Researcher: The target is a STAS domain-containing protein from Pontibacterium, possibly a single domain of it: MREFNLPESCTVVSVRGLHRQLTELAASQSDVSLNASNVTAIDAASLQTLTAFIIAQNQSGKKTIWTGCSATFTDAVSLLGLKEQLGLL

The starting binder is a nanobody: QVQLAESGGGLVQAGGSLRLSCAASGRTSSTKAMGWFRQAPGKERDFVAGILWSSGFTYYADSVKGRFTITRDNYKNTLYLQMDSLKPEDTAVYYCKGAVDLGSGNDYEDVWGQGTLVTVSS

Predicted structure:
Amino acid sequence: MREFNLPESCTVVSVRGLHRQLTELAASQSDVSLNASNVTAIDAASLQTLTAFIIAQNQSGKKTIWTGCSATFTDAVSLLGLKEQLGLL
Amino acid sequence: QVQLAESGGGLVQAGGSLRLSCAASGRTSSTKAMGWFRQAPGKERDFVAGILWSSGFTYYADSVKGRFTITRDNYKNTLYLQMDSLKPEDTAVYYCKGAVDLGSGNDYEDVWGQGTLVTVSS
């Protein structure tokens, strides 16, 4: 299982890097653990990128689990109604 | 245990402005984020704007960016949406939403207001 730690700031400035890293993870064809414990800022584009990654992993039969979520991350996910899509039920 | 009441809707001409208010009451300390959604006739309810309560970080749909401004009054537990440069396409029922922590930090409930109608005439 590959481990991925989300950066402290997941905003438009960093979203291209996040997309590339998640694309590489998807190509590895591995189960993935995601850690959002250090996230202090996250925008809608970054959440959309994560959602697309998790959808792609599910379609390939790969597991994705969350090992931690900051309060900022949880609040944003709840506000935007993405809990189910991100597997945070 | 959290109730939301919207106000400020009405009829306005294109290019005009309105300010929506959403007053939260009850166990307001449990509300972690608040936002506005809208539903035009025959359409699904779409996200408009939102704010994380403690940090003040804001979110906007692309269609309203630069025209709408979300703000909050932490003392009054009230969310505002200033809507400027209104277009007929903004016509919808606007709903206030609260993301309420049920006490575990993982178990959030959505709380919705009853909606306020905004009509923008050309």

How does it sit?

Modeller: It covers the target's helical stretch from T74 to L80 and the neighbouring I42 to A44. Binder A33, F47 and Y59 meet target L79 and L80, while L52 and Y108 lie against target D75. Binder K97 hydrogen-bonds to the backbone of target S78 and L79. Numbering is sequential along each chain, with no antibody scheme. Every structure and effect here comes from a computed prediction of the interface, and nothing is measured.

Researcher: What does the binder swap G50→L do, in CDR2?

Modeller: G50 only grazes target L79. The mutant ranks lower, and the model cannot place it reliably. Glycine probably leaves room for the target that a leucine would take up.

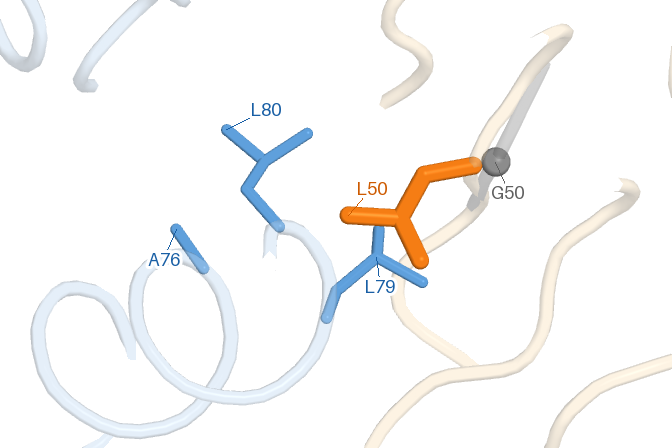
G50→L overlaid on the earlier pose near target A76, L79 and L80, with the old side chain gray, the new one orange and target residues blue. These views use one predicted model apiece and draw its polar contacts as dashes; a bond that most other predictions lack is treated as absent in the text.

Researcher: And Y108→L, in CDR3?

Modeller: Y108 rests against target T74, D75 and S78 and hydrogen-bonds to D75. The swap is predicted to improve binding, so it enters the baseline. Leucine keeps contact with D75 and S78, and its backbone hydrogen-bonds to target K83. A smaller side chain may let the loop settle better, outweighing the lost bond to D75.

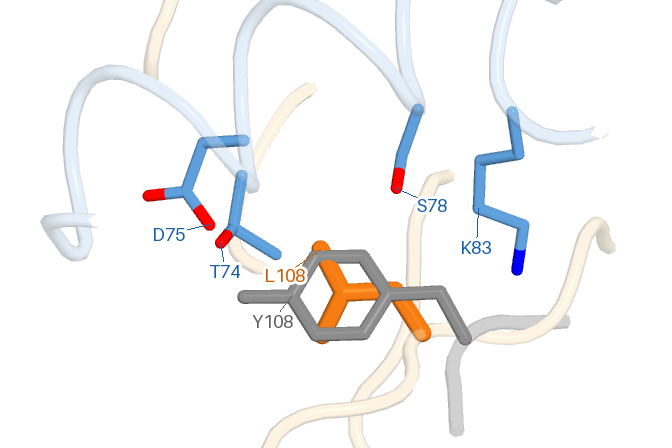
Y108→L with target T74, D75, S78 and K83.

Researcher: What about G35→E, in CDR1?

Modeller: G35 sits at the edge of target L79. This mutant ranks far lower, with no dependable pose. Glutamate would likely push both bulk and charge against a hydrophobic side chain.

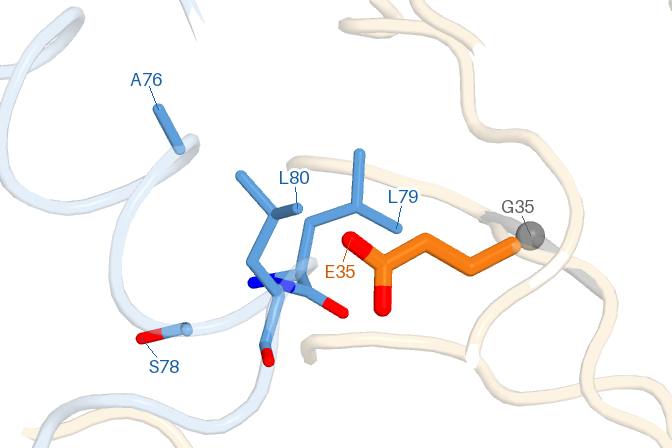
G35→E overlaid on the earlier pose near target A76, S78, L79 and L80.

Researcher: How does L52→I fare?

Modeller: L52, in CDR2, lies against target D75 and A76. The swap is expected to hurt badly, and no reliable placement emerges. Isoleucine has the same size but branches closer to the backbone, which suggests that exact shape matters against this helix.

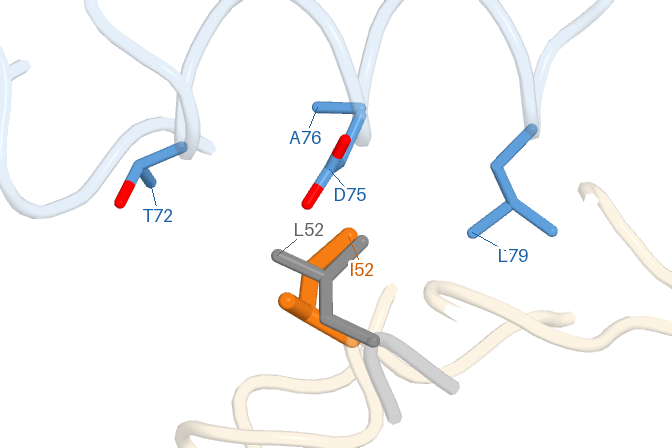
L52→I with target T72, D75, A76 and L79.

Researcher: Take A33→Y/I51→L/L52→Y together.

Modeller: A33 in CDR1 touches target L79, I51 in CDR2 skims it, and L52 meets D75 and A76. The mutant ranks much lower and its pose is uncertain. Two tyrosines may overcrowd the helix face, but no single swap can be blamed.

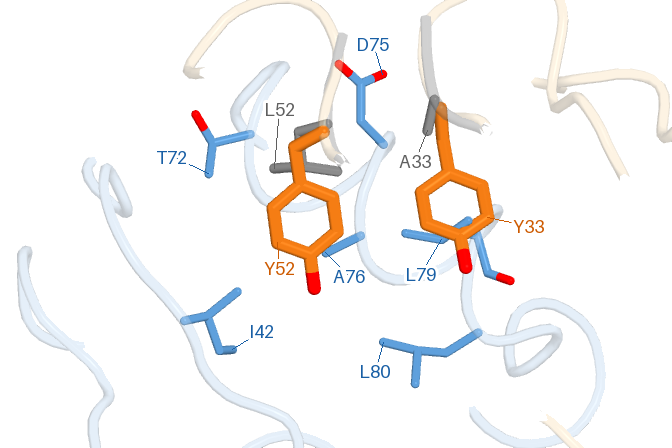
L52→Y and A33→Y overlaid on the earlier pose near target D75, A76, L79 and L80.

Researcher: And I51→L/L108→D/D110→E?

Modeller: I51 skims target L79, and D110 in CDR3 skims S78. L108 meets D75 and S78, with its backbone bonded to K83. The combination is predicted to impair binding severely, leaving no trustworthy pose. An aspartate beside target D75 could be repelled, though the other swaps may contribute.

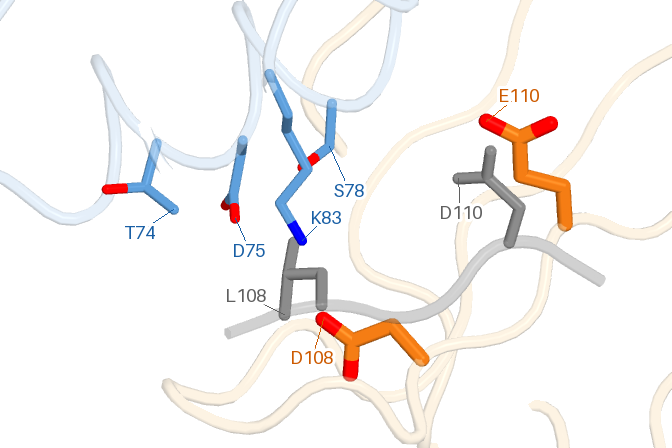
L108→D and D110→E with target T74, D75, S78 and K83.

Researcher: What happens with N106→E?

Modeller: N106, in CDR3, makes only glancing contact with target T74. The mutant ranks lower. Glutamate is just as marginal there, so the contacts do not explain the drop. Longer-range repulsion from target D75 is one possibility.

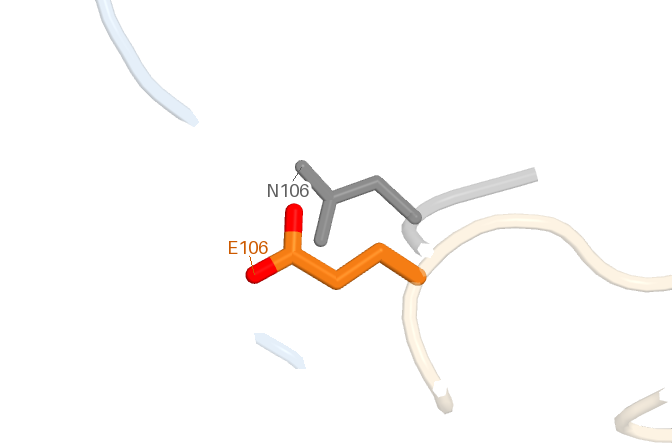
N106→E, with no target residue close enough to draw.

Researcher: How about A33→L/M34→W/L108→F?

Modeller: A33 rests on target L79 and its CDR1 neighbour M34 grazes it, while L108 contacts D75, S78 and K83. A large drop in predicted binding follows, and the model finds no convincing placement. Each swap adds bulk, so crowding is plausible, but where it arises is unresolved.

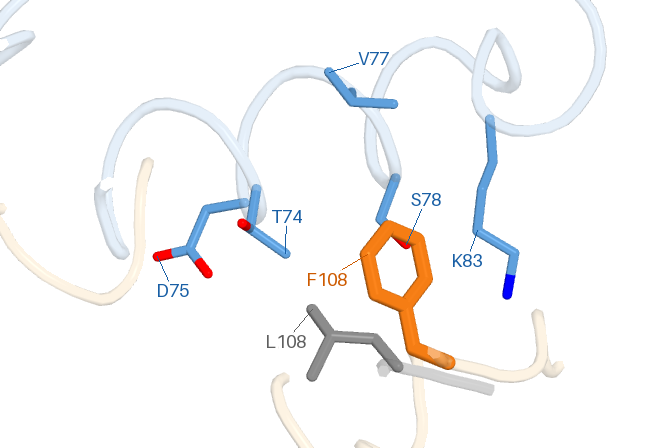
L108→F with target T74, D75, V77, S78 and K83.

Researcher: And N106→K?

Modeller: The asparagine, again, only brushes target T74. This mutant ranks about level with the baseline, which stays as it is. Lysine also just brushes T74. Compared with glutamate, a positive charge seems tolerated here, but it finds no partner.

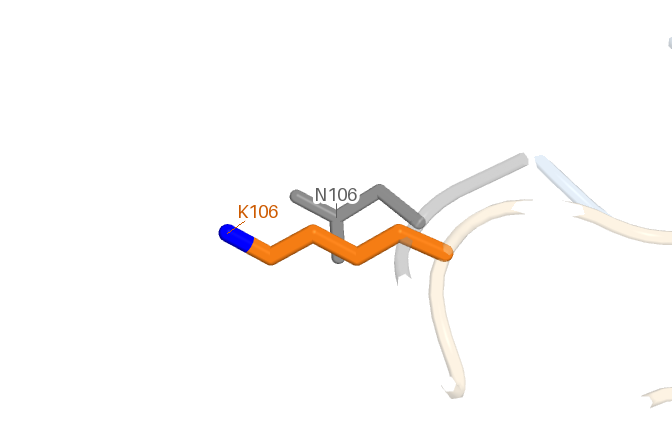
N106→K, with no target residue near enough to show.

Researcher: What does K32→R do, in CDR1?

Modeller: K32 leans on target D75. The swap is expected to help greatly, and it joins L108 in the baseline. Arginine keeps that contact and adds a salt bridge to D75. Both residues are positive, so the gain probably comes from arginine's reach and its flat guanidinium group, which pairs well with a carboxylate.

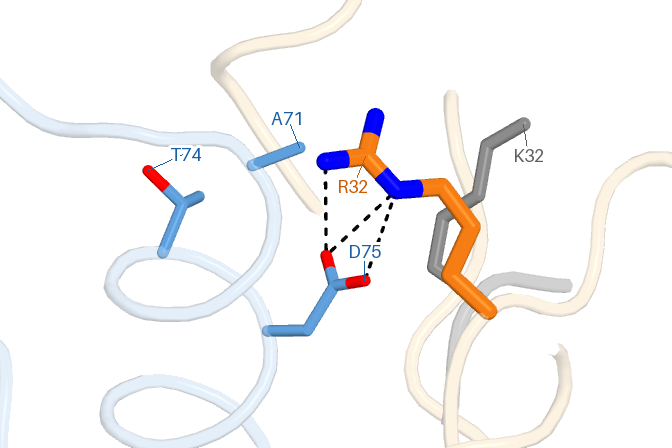
K32→R with target A71, T74 and D75.

Researcher: What about G50→D?

Modeller: G50 lies just within reach of target L79. The mutant ranks far lower and cannot be placed with confidence. With leucine also unfavourable, the likely problem is lack of room, made worse here by burying a charge.

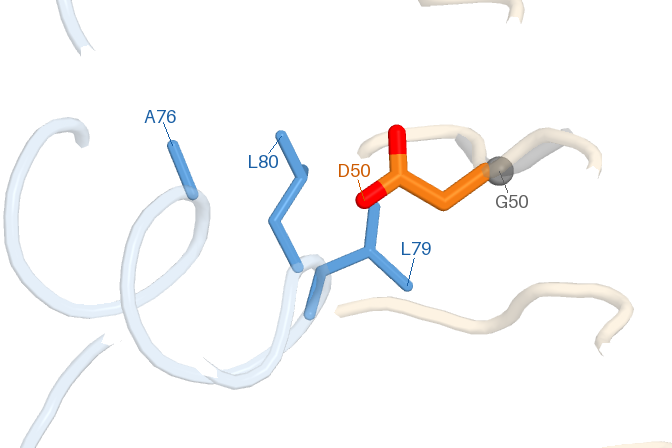
G50→D overlaid on the earlier pose near target A76, L79 and L80.

Researcher: And L52→F?

Modeller: L52 sits on target D75 and A76. Phenylalanine is predicted to impair binding sharply, and the pose becomes unreliable. Like isoleucine, it is hydrophobic, so this spot seems to need leucine's particular contour.

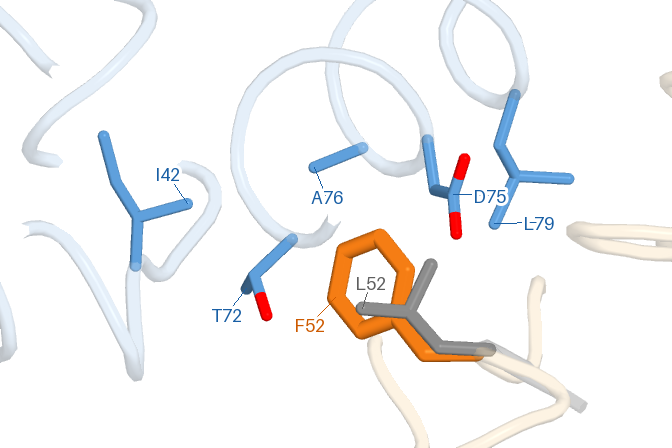
L52→F overlaid on the earlier pose near target I42, T72, D75, A76 and L79.

Researcher: How does Y59→S come out, in CDR2?

Modeller: Y59 hydrogen-bonds to the backbone of target I42 and lies against D43, A44, L79 and L80. The mutant ranks much lower. Serine keeps only D43. Elsewhere, binder F47 picks up target A44, F57 picks up T11 and A41, and L108 loses the contact with T74 that it has in this baseline. Those shifts apparently cannot replace a ring that bridges the target's loop and helix.

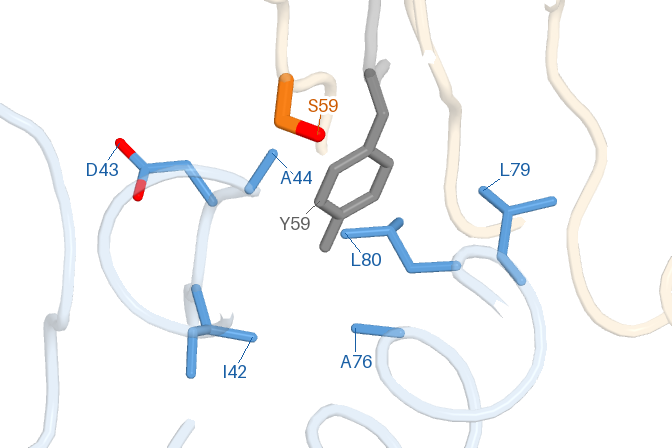
Y59→S with target I42, D43, A44, L79 and L80.

Researcher: Consider L52→F/F57→W/Y59→F.

Modeller: L52 meets target D75 and A76, and F57, also in CDR2, now rests on D43. Y59 bonds to I42 and spans D43, A44, L79 and L80. The set is expected to hurt heavily, with no credible pose. L52→F does that alone, so this says little about the other swaps, including the loss of tyrosine's hydroxyl.

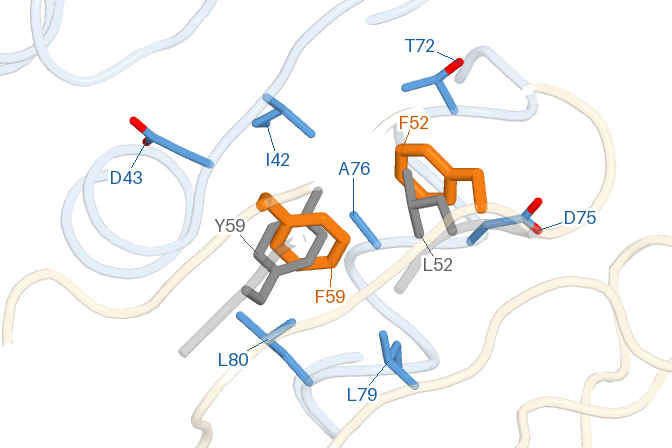
Y59→F and L52→F with target I42, D43, D75, A76, L79 and L80.

Researcher: And T31→I/W53→V/A99→V?

Modeller: T31 in CDR1 and W53 in CDR2 have no lasting target contact, and A99 in CDR3 now only grazes target S78. The mutant ranks higher, and all three swaps carry into the baseline. V99 presses on S78 and L79, while I31 and V53 still make no steady contact. L108 gives up D75, S78 and its bond to K83. Valine may fill a gap beside L79, but the gain belongs to the set as a whole.

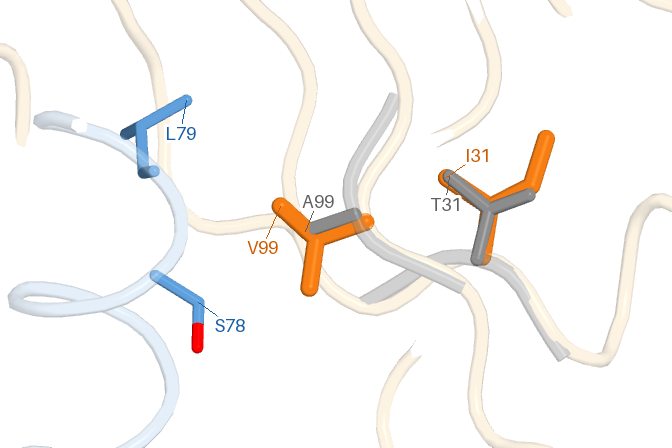
A99→V and T31→I, with target S78 and L79.

Researcher: What about S29→F, in CDR1?

Modeller: S29 has no persistent contact with the target. Predicted binding is essentially unchanged, and the swap is not kept. Phenylalanine finds no partner either, probably because the position lies outside the interface.

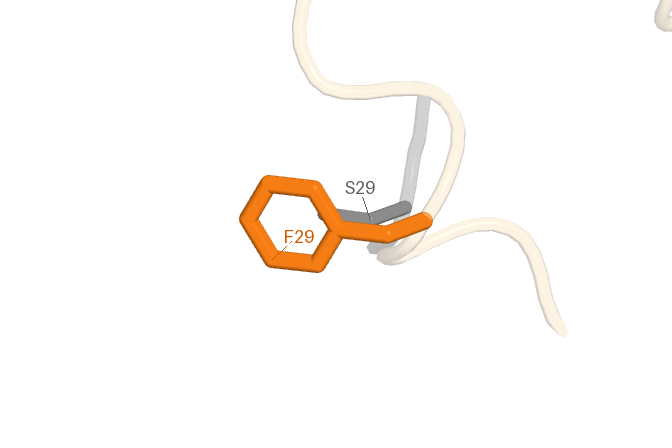
S29→F, with no target residue close enough to draw.

Researcher: And F57→Y?

Modeller: F57 rests on target D43. The mutant ranks about the same, so the baseline keeps phenylalanine. Tyrosine rests on D43 too, and its hydroxyl appears to add nothing.

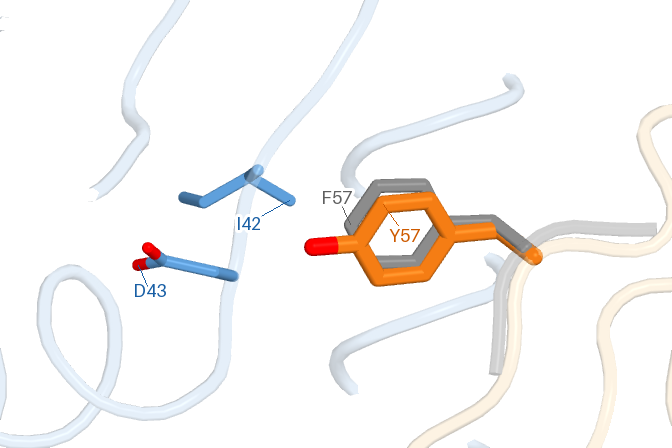
F57→Y with target I42 and D43.

Researcher: What does G105→P do, in CDR3?

Modeller: G105 makes no steady target contact. The swap is expected to be roughly neutral and is left out. Proline also stays clear of the target, and this part of the loop seems to tolerate a stiffer backbone.

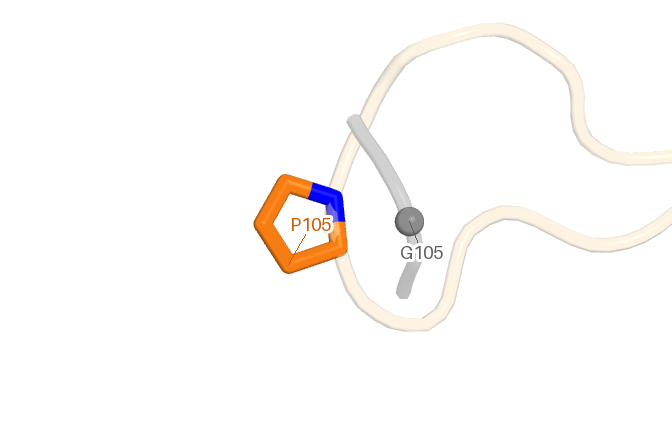
G105→P, with no target residue near enough to show.

Researcher: How about R32→K/V99→A/L108→F?

Modeller: R32 forms the salt bridge with target D75, V99 contacts S78 and L79, and L108 now touches T74. The mutant ranks far lower and has no reliable pose. Undoing the favourable arginine swap probably accounts for some of that, but the three effects cannot be separated.

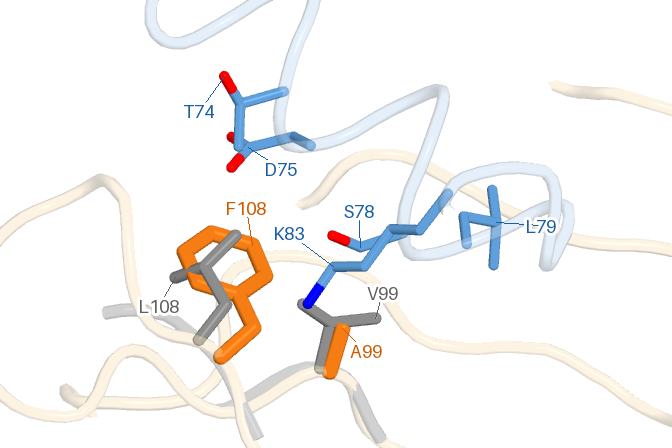
L108→F and V99→A with target T74, D75, S78, L79 and K83.

Researcher: Which design comes out best overall?

Modeller: The one carrying T31→I/K32→R/W53→V/A99→V/Y108→L. It ranks far higher than the start, though its predicted interface is only moderately confident.

Its sequence is: QVQLAESGGGLVQAGGSLRLSCAASGRTSSIRAMGWFRQAPGKERDFVAGILVSSGFTYYADSVKGRFTITRDNYKNTLYLQMDSLKPEDTAVYYCKGVVDLGSGNDLEDVWGQGTLVTVSS

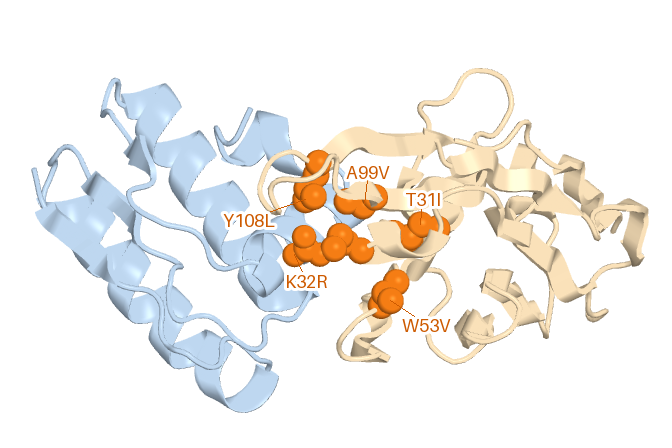
The whole final complex, with the target pale blue, the binder pale orange and side chains that differ from the start as orange spheres.

Researcher: So what does this target want from a binder?

Modeller: The predictions favour a close fit around target L79 and L80, with a charged partner for D75. On the binder, that means arginine at 32 for the salt bridge, leucine at 52 against the helix, and tyrosine at 59 joining the I42 loop to both target leucines. A33, F47 and K97 complete that surface, although none is varied alone. Leucine is preferred to tyrosine at 108, and valine at 99 fits well, with support only from combined swaps. Position 57 takes phenylalanine or tyrosine, and the swaps at 29 and 105 make little difference.

The predictions argue against replacing the glycines at 35 and 50, reshaping L52, shrinking Y59, or adding several bulky residues at once against the helix. They also disfavour new acidic side chains near target L79 or D75.